The target is the flagellar protein FliJ from Bacillota: MKFKFRLEKVLRVRRLEEDQTRHRLLHRQQELREAEEHLQSLQVQRQDVVAFGHSQPDVQLRAAMYKYLERLDGRIDRQRQVVSDRQEKLAQAKAQWLAARQRREVLENLREKRYDEYRLEQQRAEQKSLDEMGSRVRA

The starting binder is a nanobody: QVQLQESGGGLVQAGGSLRLSCAASGNTSSIRYIGWYRQAPGKEREFVAAIFWAGGILYADSVKGRFTISRDNAKNTVYLQMNSLKPEDTAVYYCASVGNGYWGQGTQVTVSS

Predicted complex (target, then binder):
């Protein structure tokens, strides 16, 4: 007595696809975290330089500070674009993973339904065989 | 409290190089930056370079391209590499954490022509 699920090979492919998309999703999450950390480090650099220069009377120091801050603001703007790009890629990877998970779940549920039907059919066949043996007499 | 100690000064010919060190000791967790300043005889103390723990580096225009500031976190030490030295670089060099009010005692740098 052997259960055979007609779509078993398709289910294996769906499990692999879900696993692949899950790994891509985790990679995109890490990329976003790294980009956010870099942006925060640039913002902390900006705060430190501003705080340092707040009450400094030296004109040449303030000039150097403002030139540095102008370049740093450009780097911050570019890093904000990087974060935005990573957010888009994460959203795409999440959508792909959710779709792959749903496709796999549909087939898992179908397989479970077919197995329950198979099990009931085996129970009926076993009871029918026992009933036929018990009705045979004598002989 | 924080203590700052400069070293590495000396006499050098024009075009030469020196590396100054600023060693920090005591409660160094409060330091967010170290700056180098210099004072020539008869002149006001002037800014040379600063390094921020978060990564910012500033240079005065008069030393940009010739001096390099760096930090060794393991030793709590900031360095000022001075290349292409000129007689006008002659001064007493101080390291400082100015926001905290901490200054070193200074190290003399003399550049002969």
């Amino acid at each position: 007595m052997k259960f055979k699920f007609r779509l078993e090979k398709v289910l294996r492919v769906r499990r692999l696809e879900e696993d692949q998309t899950r790994h891509r999703l985790l990679h995109r999450q890490q990329e976003l975290r790294e980009a956010e950390e870099h942006l925060q480090s640039l913002q902390v650099q900006r705060q430190d330089v501003v705080a340092f220069g707040h009450s400094q009377p030296d004109v040449q120091l303030r000039a150097a500070m403002y030139k540095y801050l102008e370049r740093l603001d450009g780097r911050i703007d570019r890093q904000r674009q990087v974060v935005s790009d990573r957010q888009e890629k994460l959203a795409q990877a999440k959508a792909q993973w959710l779709a792959a998970r749903q496709r796999r779940e549909v087939l898992e549920n179908l397989r479970e339904k077919r197995y329950d039907e198979y099990r009931l059919e085996q129970q009926r066949a076993e009871q029918k065989s026992l009933d036929e043996m018990g009705s045979r007499v004598r002989a | 409290q924080v203590q700052l100690q400069e070293s590495g000064g000396g006499l050098v010919q024009a075009g030469g190089s020196l590396r100054l060190s600023c060693a920090a000791s005591g409660n160094t967790s409060s330091i967010r930056y170290i700056g180098w300043y210099r004072q020539a005889p008869g002149k006001e103390r002037e800014f040379v370079a600063a390094i921020f723990w978060a990564g910012g580096i500033l240079y005065a225009d008069s030393v940009k391209g010739r001096f390099t500031i760096s930090r060794d976190n393991a030793k709590n030490t900031v360095y000022l590499q001075m290349n292409s030295l000129k007689p006008e670089d002659t001064a007493v060099y101080y390291c400082a954490s100015v926001g905290n009010g901490y200054w070193g005692q200074g190290t003399q740098v003399t550049v002969s022509s």

The site is a largely helical surface of FliJ. One target stretch presents Q45, D48, V49, A51 and F52, a loop carries Q56 and D58, and the next helix offers Q60, L61, A64, M65, K67 and Y68. Numbering is sequential along each chain, not by an antibody scheme. All structures and binding outcomes here are computed, not measured.

## Candidate 1

Q: Binder L58, in CDR2, packs against target F52, A64, M65 and Y68, while binder Y59 grazes target A64. What do L58V and Y59F do to the starting design?

A: Computed binding goes down, and no reliable pose emerges. Valine may be too short to fill leucine's hydrophobic patch, though the lost tyrosine hydroxyl could also matter.

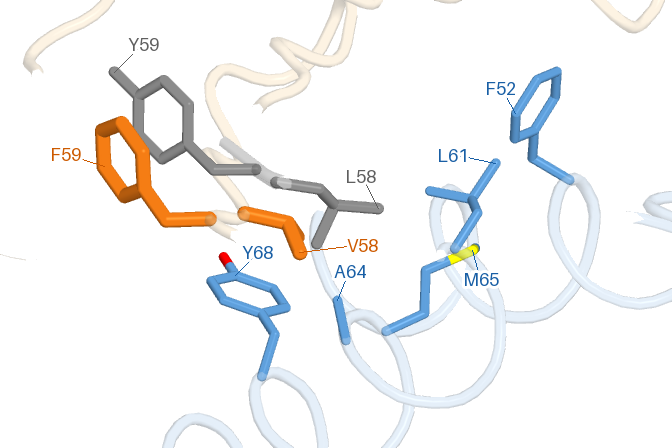
L58V and Y59F near target F52, A64, M65 and Y68, with old side chains gray, new ones orange and target residues blue. Only one of the repeated predictions is pictured each time, with dashes for its possible hydrogen bonds; the text follows the consensus of the predictions, so the two can differ.

## Candidate 2

Q: Binder G55, in CDR2, lightly touches target Q45 and Y68. How does G55L compare with the starting design?

A: Predicted binding is much weaker, with no dependable placement on the target. Glycine permits backbone turns that other residues resist, so leucine may strain or crowd this loop.

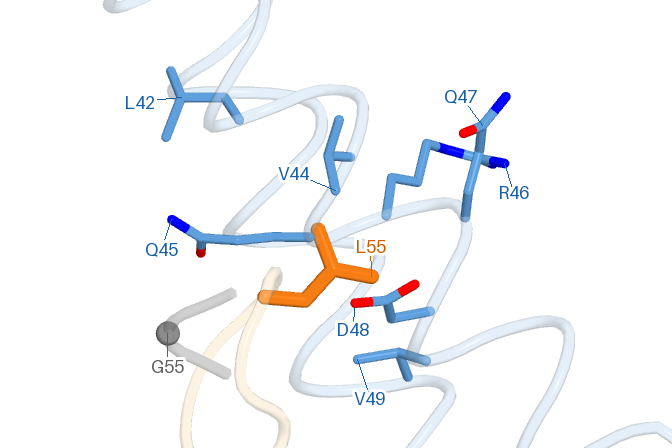
G55L, laid onto the earlier design's pose, near target Q45, D48 and V49.

## Candidate 3

Q: Binder G99, in CDR3, has no consistent contact with the target. What follows from G99E?

A: The change is predicted to be beneficial, giving a new best design. E99 only brushes target A51, but binder Y37 and S62 gain hydrogen bonds to target Q56 and Q60 respectively, and binder A50 packs against target F52. The benefit therefore seems indirect, perhaps through a shift in how the nanobody sits.

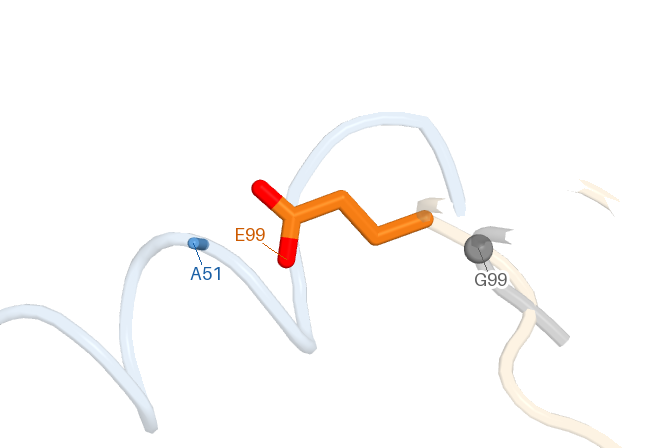
G99E beside target A51.

## Candidate 4

Q: With E99 in place, binder G55 still skims target Q45 and Y68, and binder L58 covers target F52, A64, M65 and Y68. What about G55Y with L58I?

A: Computed binding drops sharply, and the pose is uncertain. Bulk at 55 or isoleucine's different branching at 58 could be responsible.

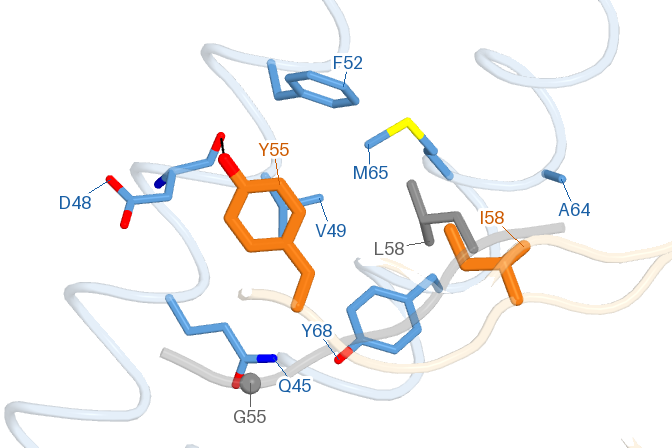
L58I and G55Y near target Q45, F52, M65 and Y68.

## Candidate 5

Q: L58K replaces the binder leucine on that hydrophobic patch, and E99M replaces the glutamate brushing target A51. How does the pair fare?

A: It is predicted to impair binding severely, leaving no trustworthy pose. Burying lysine's charge against target A64 and M65 would be costly, and removing E99 may undo the earlier gain.

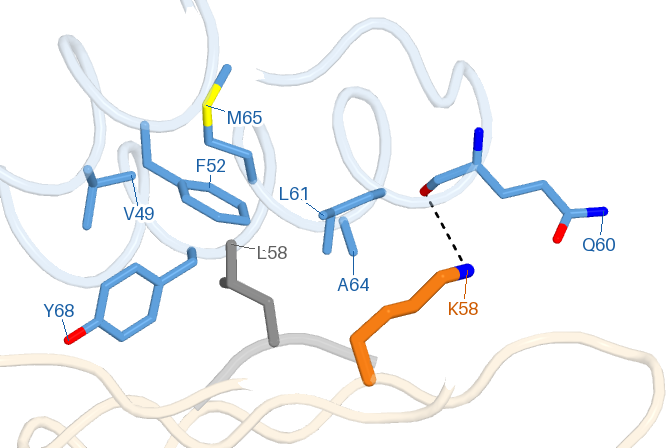
L58K near target F52, A64, M65 and Y68.

## Candidate 6

Q: Binder Y33, in CDR1, packs against target F52, and the backbone of binder A54, in CDR2, hydrogen-bonds to target Q45. What is the effect of Y33G and A54S?

A: Predicted binding is stronger, and both changes join E99 in the best design so far. S54 keeps the backbone bond, packs against target Q45 and hydrogen-bonds to target D48. G33 makes no regular contact, while binder V98 moves from target Q56 to target F52. Removing the tyrosine may let the surfaces settle together, but this pair cannot apportion the credit.

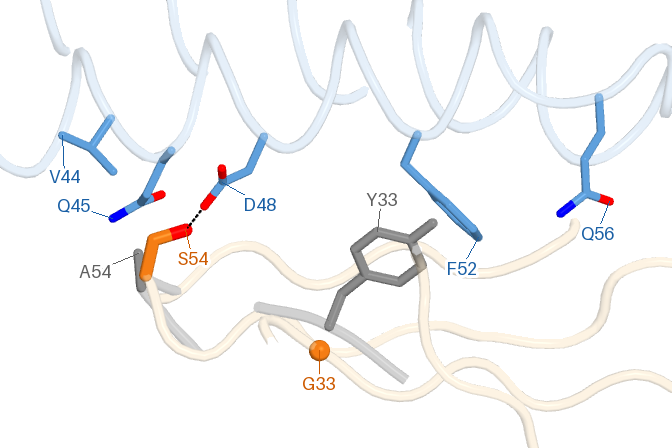
A54S and Y33G near target Q45, D48 and F52.

## Candidate 7

Q: Binder F52, in CDR2, lies against target D48, V49 and F52, and binder V98, in CDR3, also meets target F52. What do F52V and V98D bring?

A: Computed binding goes up, and both changes are carried forward. V52 keeps target D48 and F52 but loses V49, and D98 still packs against target F52. Binder R32 gains packing with target D48 and A51, and binder F47 with target Q60. A smaller residue at 52 may allow a closer fit, though the aspartate could contribute too.

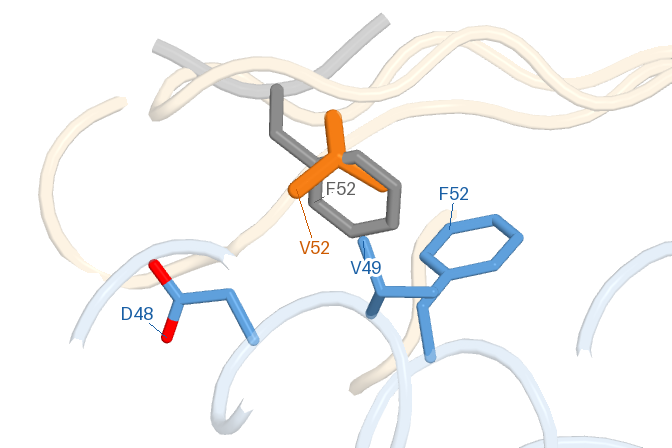
F52V near target D48, V49 and F52.

## Candidate 8

Q: Binder I34, in CDR1, grazes target F52, and binder G56, in CDR2, makes a backbone hydrogen bond to target Q45. What happens with I34Y and G56E?

A: The pair is predicted to be strongly deleterious, and no clear pose results. Position 34 usually points into a nanobody's core, where tyrosine may fit poorly, and glutamate could distort the glycine turn.

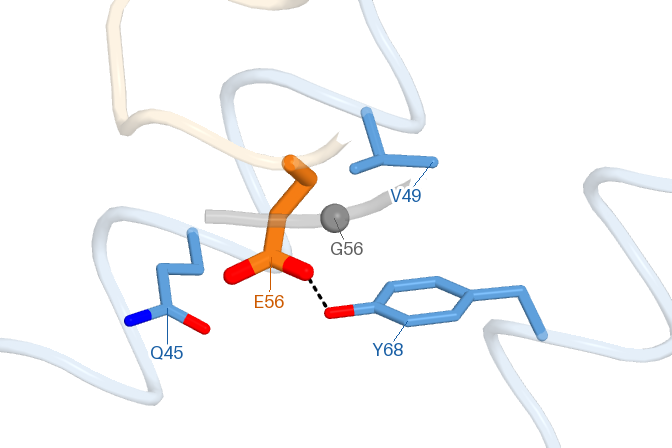
G56E near target Q45, V49 and Y68.

## Candidate 9

Q: Next to binder G56, with its backbone bond to target Q45, binder I57 just reaches target Y68. How do G56L and I57W fare?

A: Predicted binding is far weaker. L56 trades the bond for packing against target V49 and Y68, and W57 finds no lasting contact. Binder E46 and F47 lose contacts with target Q60, suggesting that added bulk in CDR2 tilts the framework away.

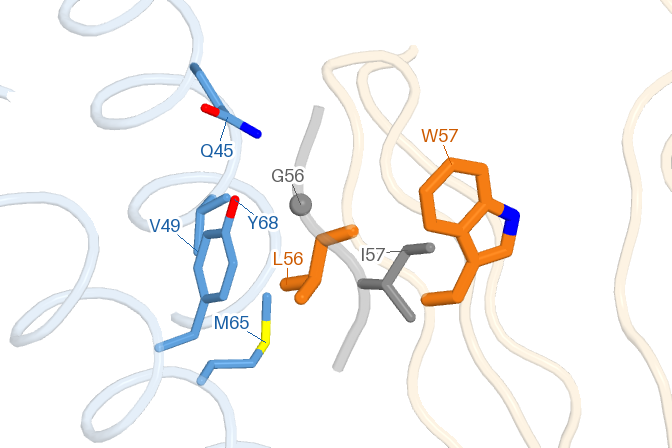
G56L and I57W near target Q45, V49 and Y68.

## Candidate 10

Q: Binder V52 packs against target D48 and F52, and binder S54 hydrogen-bonds to target Q45 and D48. What if V52F and S54A restore the starting residues?

A: Computed binding goes down. The phenylalanine regains target V49, but binder R32 loses target A51 and binder F47 loses target A64. A54 keeps the backbone bond to target Q45 but lacks the bond to D48. Either the larger ring or the missing hydroxyl could explain the decline.

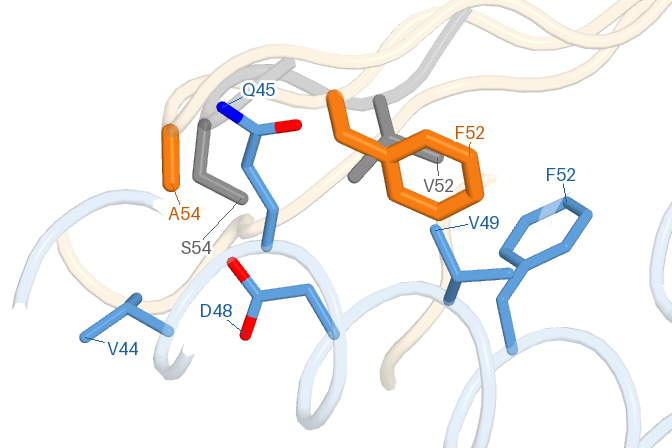
S54A and V52F near target Q45, D48, V49 and F52.

## Candidate 11

Q: G55W puts tryptophan where the binder glycine skims target Q45 and Y68. What is the result?

A: The change is predicted to impair binding greatly, and the complex cannot be modelled with confidence. As with leucine, the turn probably accommodates a large side chain poorly.

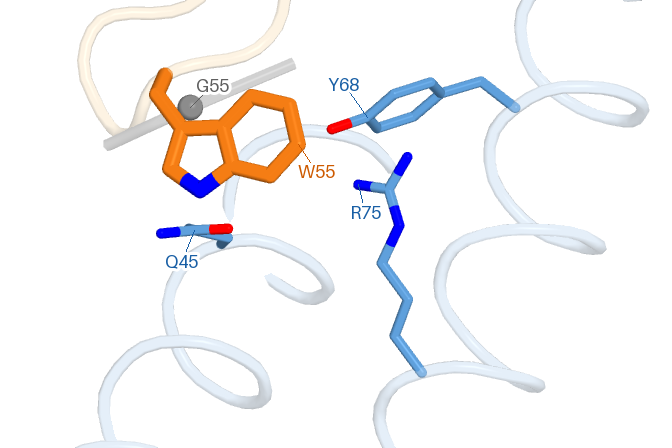
G55W near target Q45, Y68 and R75.

## Candidate 12

Q: Binder I34 and G35, both in CDR1, make only glancing contact with target F52. What do I34Q and G35Q do?

A: Predicted binding is weaker. Q34 still grazes target F52 and Q35 hydrogen-bonds to target Q56, but binder R32 loses its salt bridge to target D48 and its packing there. The new bond may not repay that loss, and a polar residue at 34 may unsettle the core.

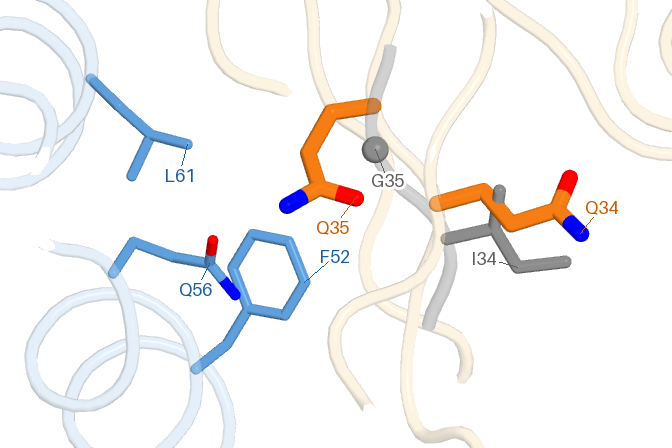
G35Q and I34Q near target F52, Q56 and L61.

## Candidate 13

Q: Binder I34 brushes target F52, and binder G55 brushes target Q45 and Y68. How does I34W with G55Y compare?

A: The combination is predicted to be deleterious. W34 gains no contact, while Y55 packs against target Q45 and D48, hydrogen-bonds to D48 and makes a backbone bond with target Y68. A large residue can thus be placed at 55, but binder R32 loses its salt bridge, possibly because Y55 and binder W53 now engage target D48.

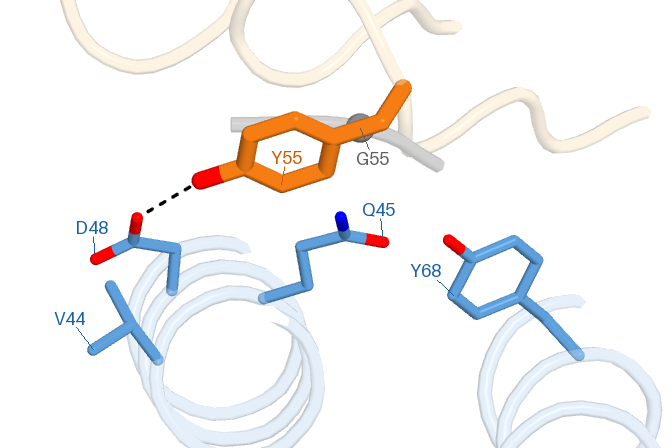
G55Y near target Q45, D48 and Y68.

## Candidate 14

Q: Binder L58 rests on target A64, M65 and Y68. What does L58Q do alone?

A: Computed binding falls steeply, with no credible pose. Glutamine is close to leucine in size, so its polar amide is the likely problem on this hydrophobic patch.

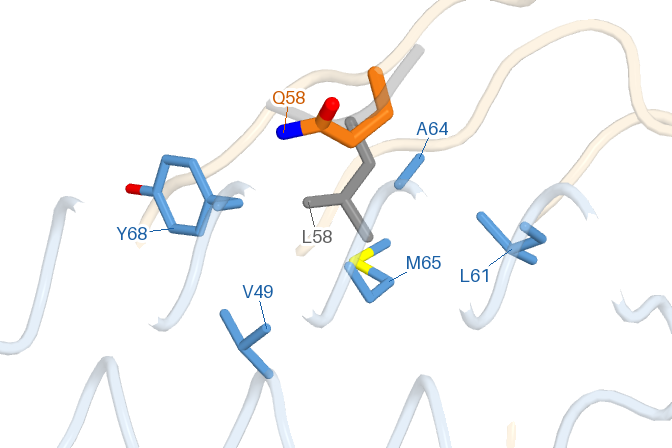
L58Q near target A64, M65 and Y68.

## Candidate 15

Q: Binder S54 bonds to target Q45 and D48, and binder L58 packs against target A64, M65 and Y68. What about S54H with L58M?

A: Predicted binding is weaker. H54 keeps both bonds and shifts its packing from target Q45 to V44, while M58 retains leucine's partners and adds target V49. These contacts do not explain the decline.

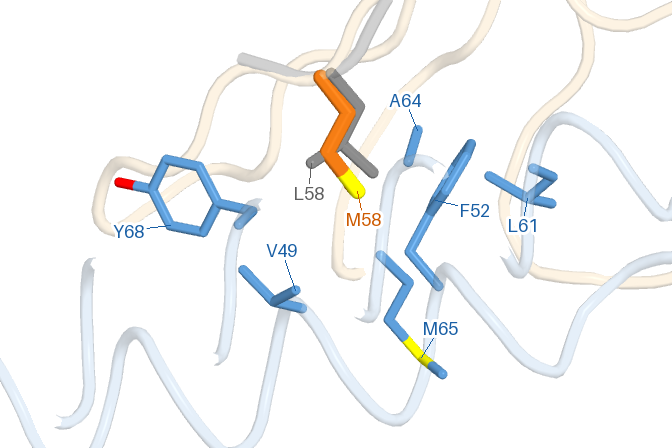
L58M near target V49, A64, M65 and Y68.

## Candidate 16

Q: S54A alone removes the hydroxyl from the binder residue that bonds to target Q45 and D48. What happens?

A: The change is predicted to be neutral, and the best design so far keeps serine. A54 packs against target V44, Q45 and D48 without those bonds, and binder G56 loses its bond to target Q45. These bonds seem dispensable, which points to V52F for the loss in candidate 10 and hints at Y33G for the gain in candidate 6.

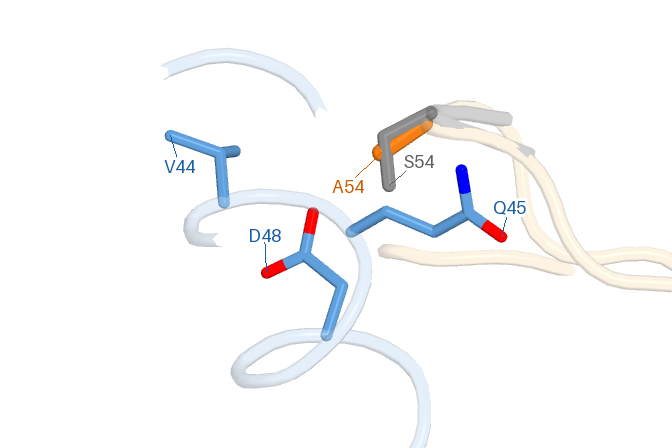
S54A near target V44, Q45 and D48.

## Candidate 17

Q: Binder R32, in CDR1, forms a salt bridge with target D48 and packs against D48 and A51, while binder G35 grazes target F52. What follows from R32H and G35N?

A: Computed binding goes down a long way. N35 packs against target F52 and hydrogen-bonds to target Q56, but H32 makes no stable contact, and binder E46 and F47 lose their bonds to target Q60 and D58 respectively. Shorter and mostly uncharged, histidine probably cannot replace arginine, though N35 may also displace the framework.

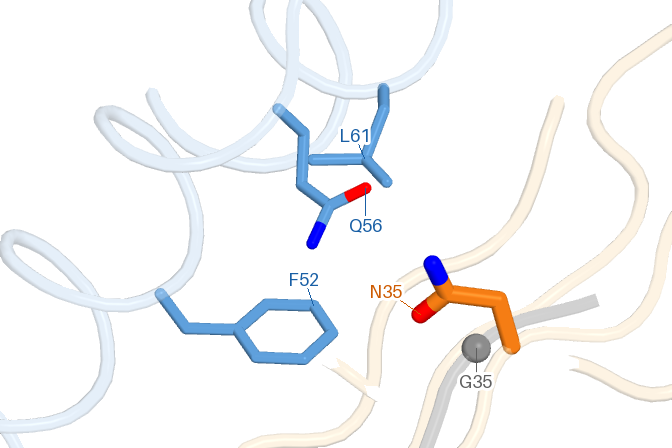
G35N near target F52, Q56 and L61.

## Candidate 18

Q: Binder V52 sits against target D48 and F52, and binder S54 bonds to target Q45 and D48. How do V52N and S54K fare?

A: The pair is predicted to impair binding heavily, and no convincing pose is found. Asparagine may suit the target's aromatic ring poorly, and lysine may crowd the turn despite the acidic target D48 nearby.

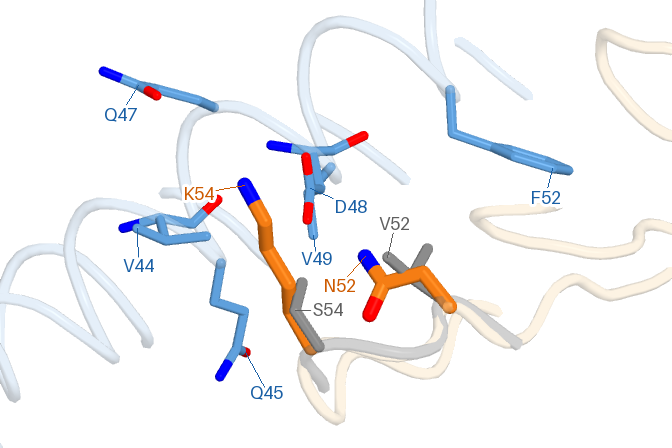
V52N and S54K, laid onto the earlier design's pose, near target Q45, D48 and F52.

## What this target favors

The best design overall is candidate 7, carrying Y33G, F52V, A54S, V98D and G99E. Its predicted binding is far stronger than the starting design's, and its modelled interface is confident.

Its sequence is: QVQLQESGGGLVQAGGSLRLSCAASGNTSSIRGIGWYRQAPGKEREFVAAIVWSGGILYADSVKGRFTISRDNAKNTVYLQMNSLKPEDTAVYYCASDENGYWGQGTQVTVSS

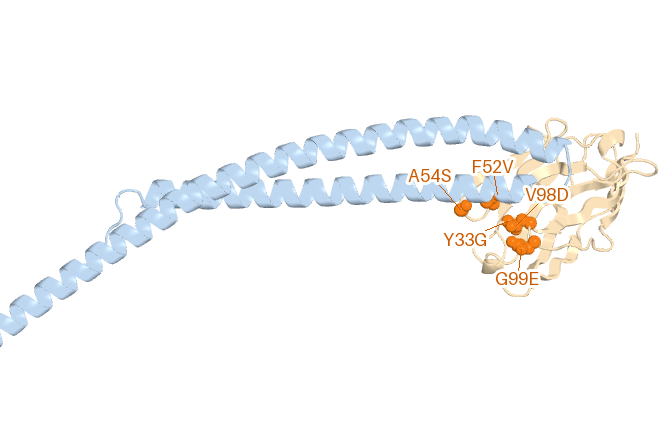
The final complex, with the target pale blue, the binder pale orange and side chains that differ from the start as orange spheres.

The predictions favor leucine at binder position 58, against target A64, M65 and Y68, and arginine at 32, paired with target D48. Around target F52 they favor compact binder residues: valine at 52, alanine at 50 and probably glycine at 33. Serine and alanine serve about equally at 54. In CDR3, glutamate at 99 appears to help indirectly, while aspartate at 98 is never tested alone.

The framework carries the rest of the modelled interface. Binder F47 packs against target Q60, L61 and A64 and makes a backbone bond with D58. Binder Y37 and W103 meet target Q56, binder E46 and A60 meet target Q60, and binder D61 pairs with target K67. None of these positions is varied here.

The predictions argue against polar residues at binder 58 and bulk at 55. With less certainty, since the changes come in pairs, they disfavor replacing binder I34, G35 or G56. Above all, they favor preserving the overall fit, because candidates that add contacts in one place while losing the R32 salt bridge or framework packing tend to have weaker computed binding.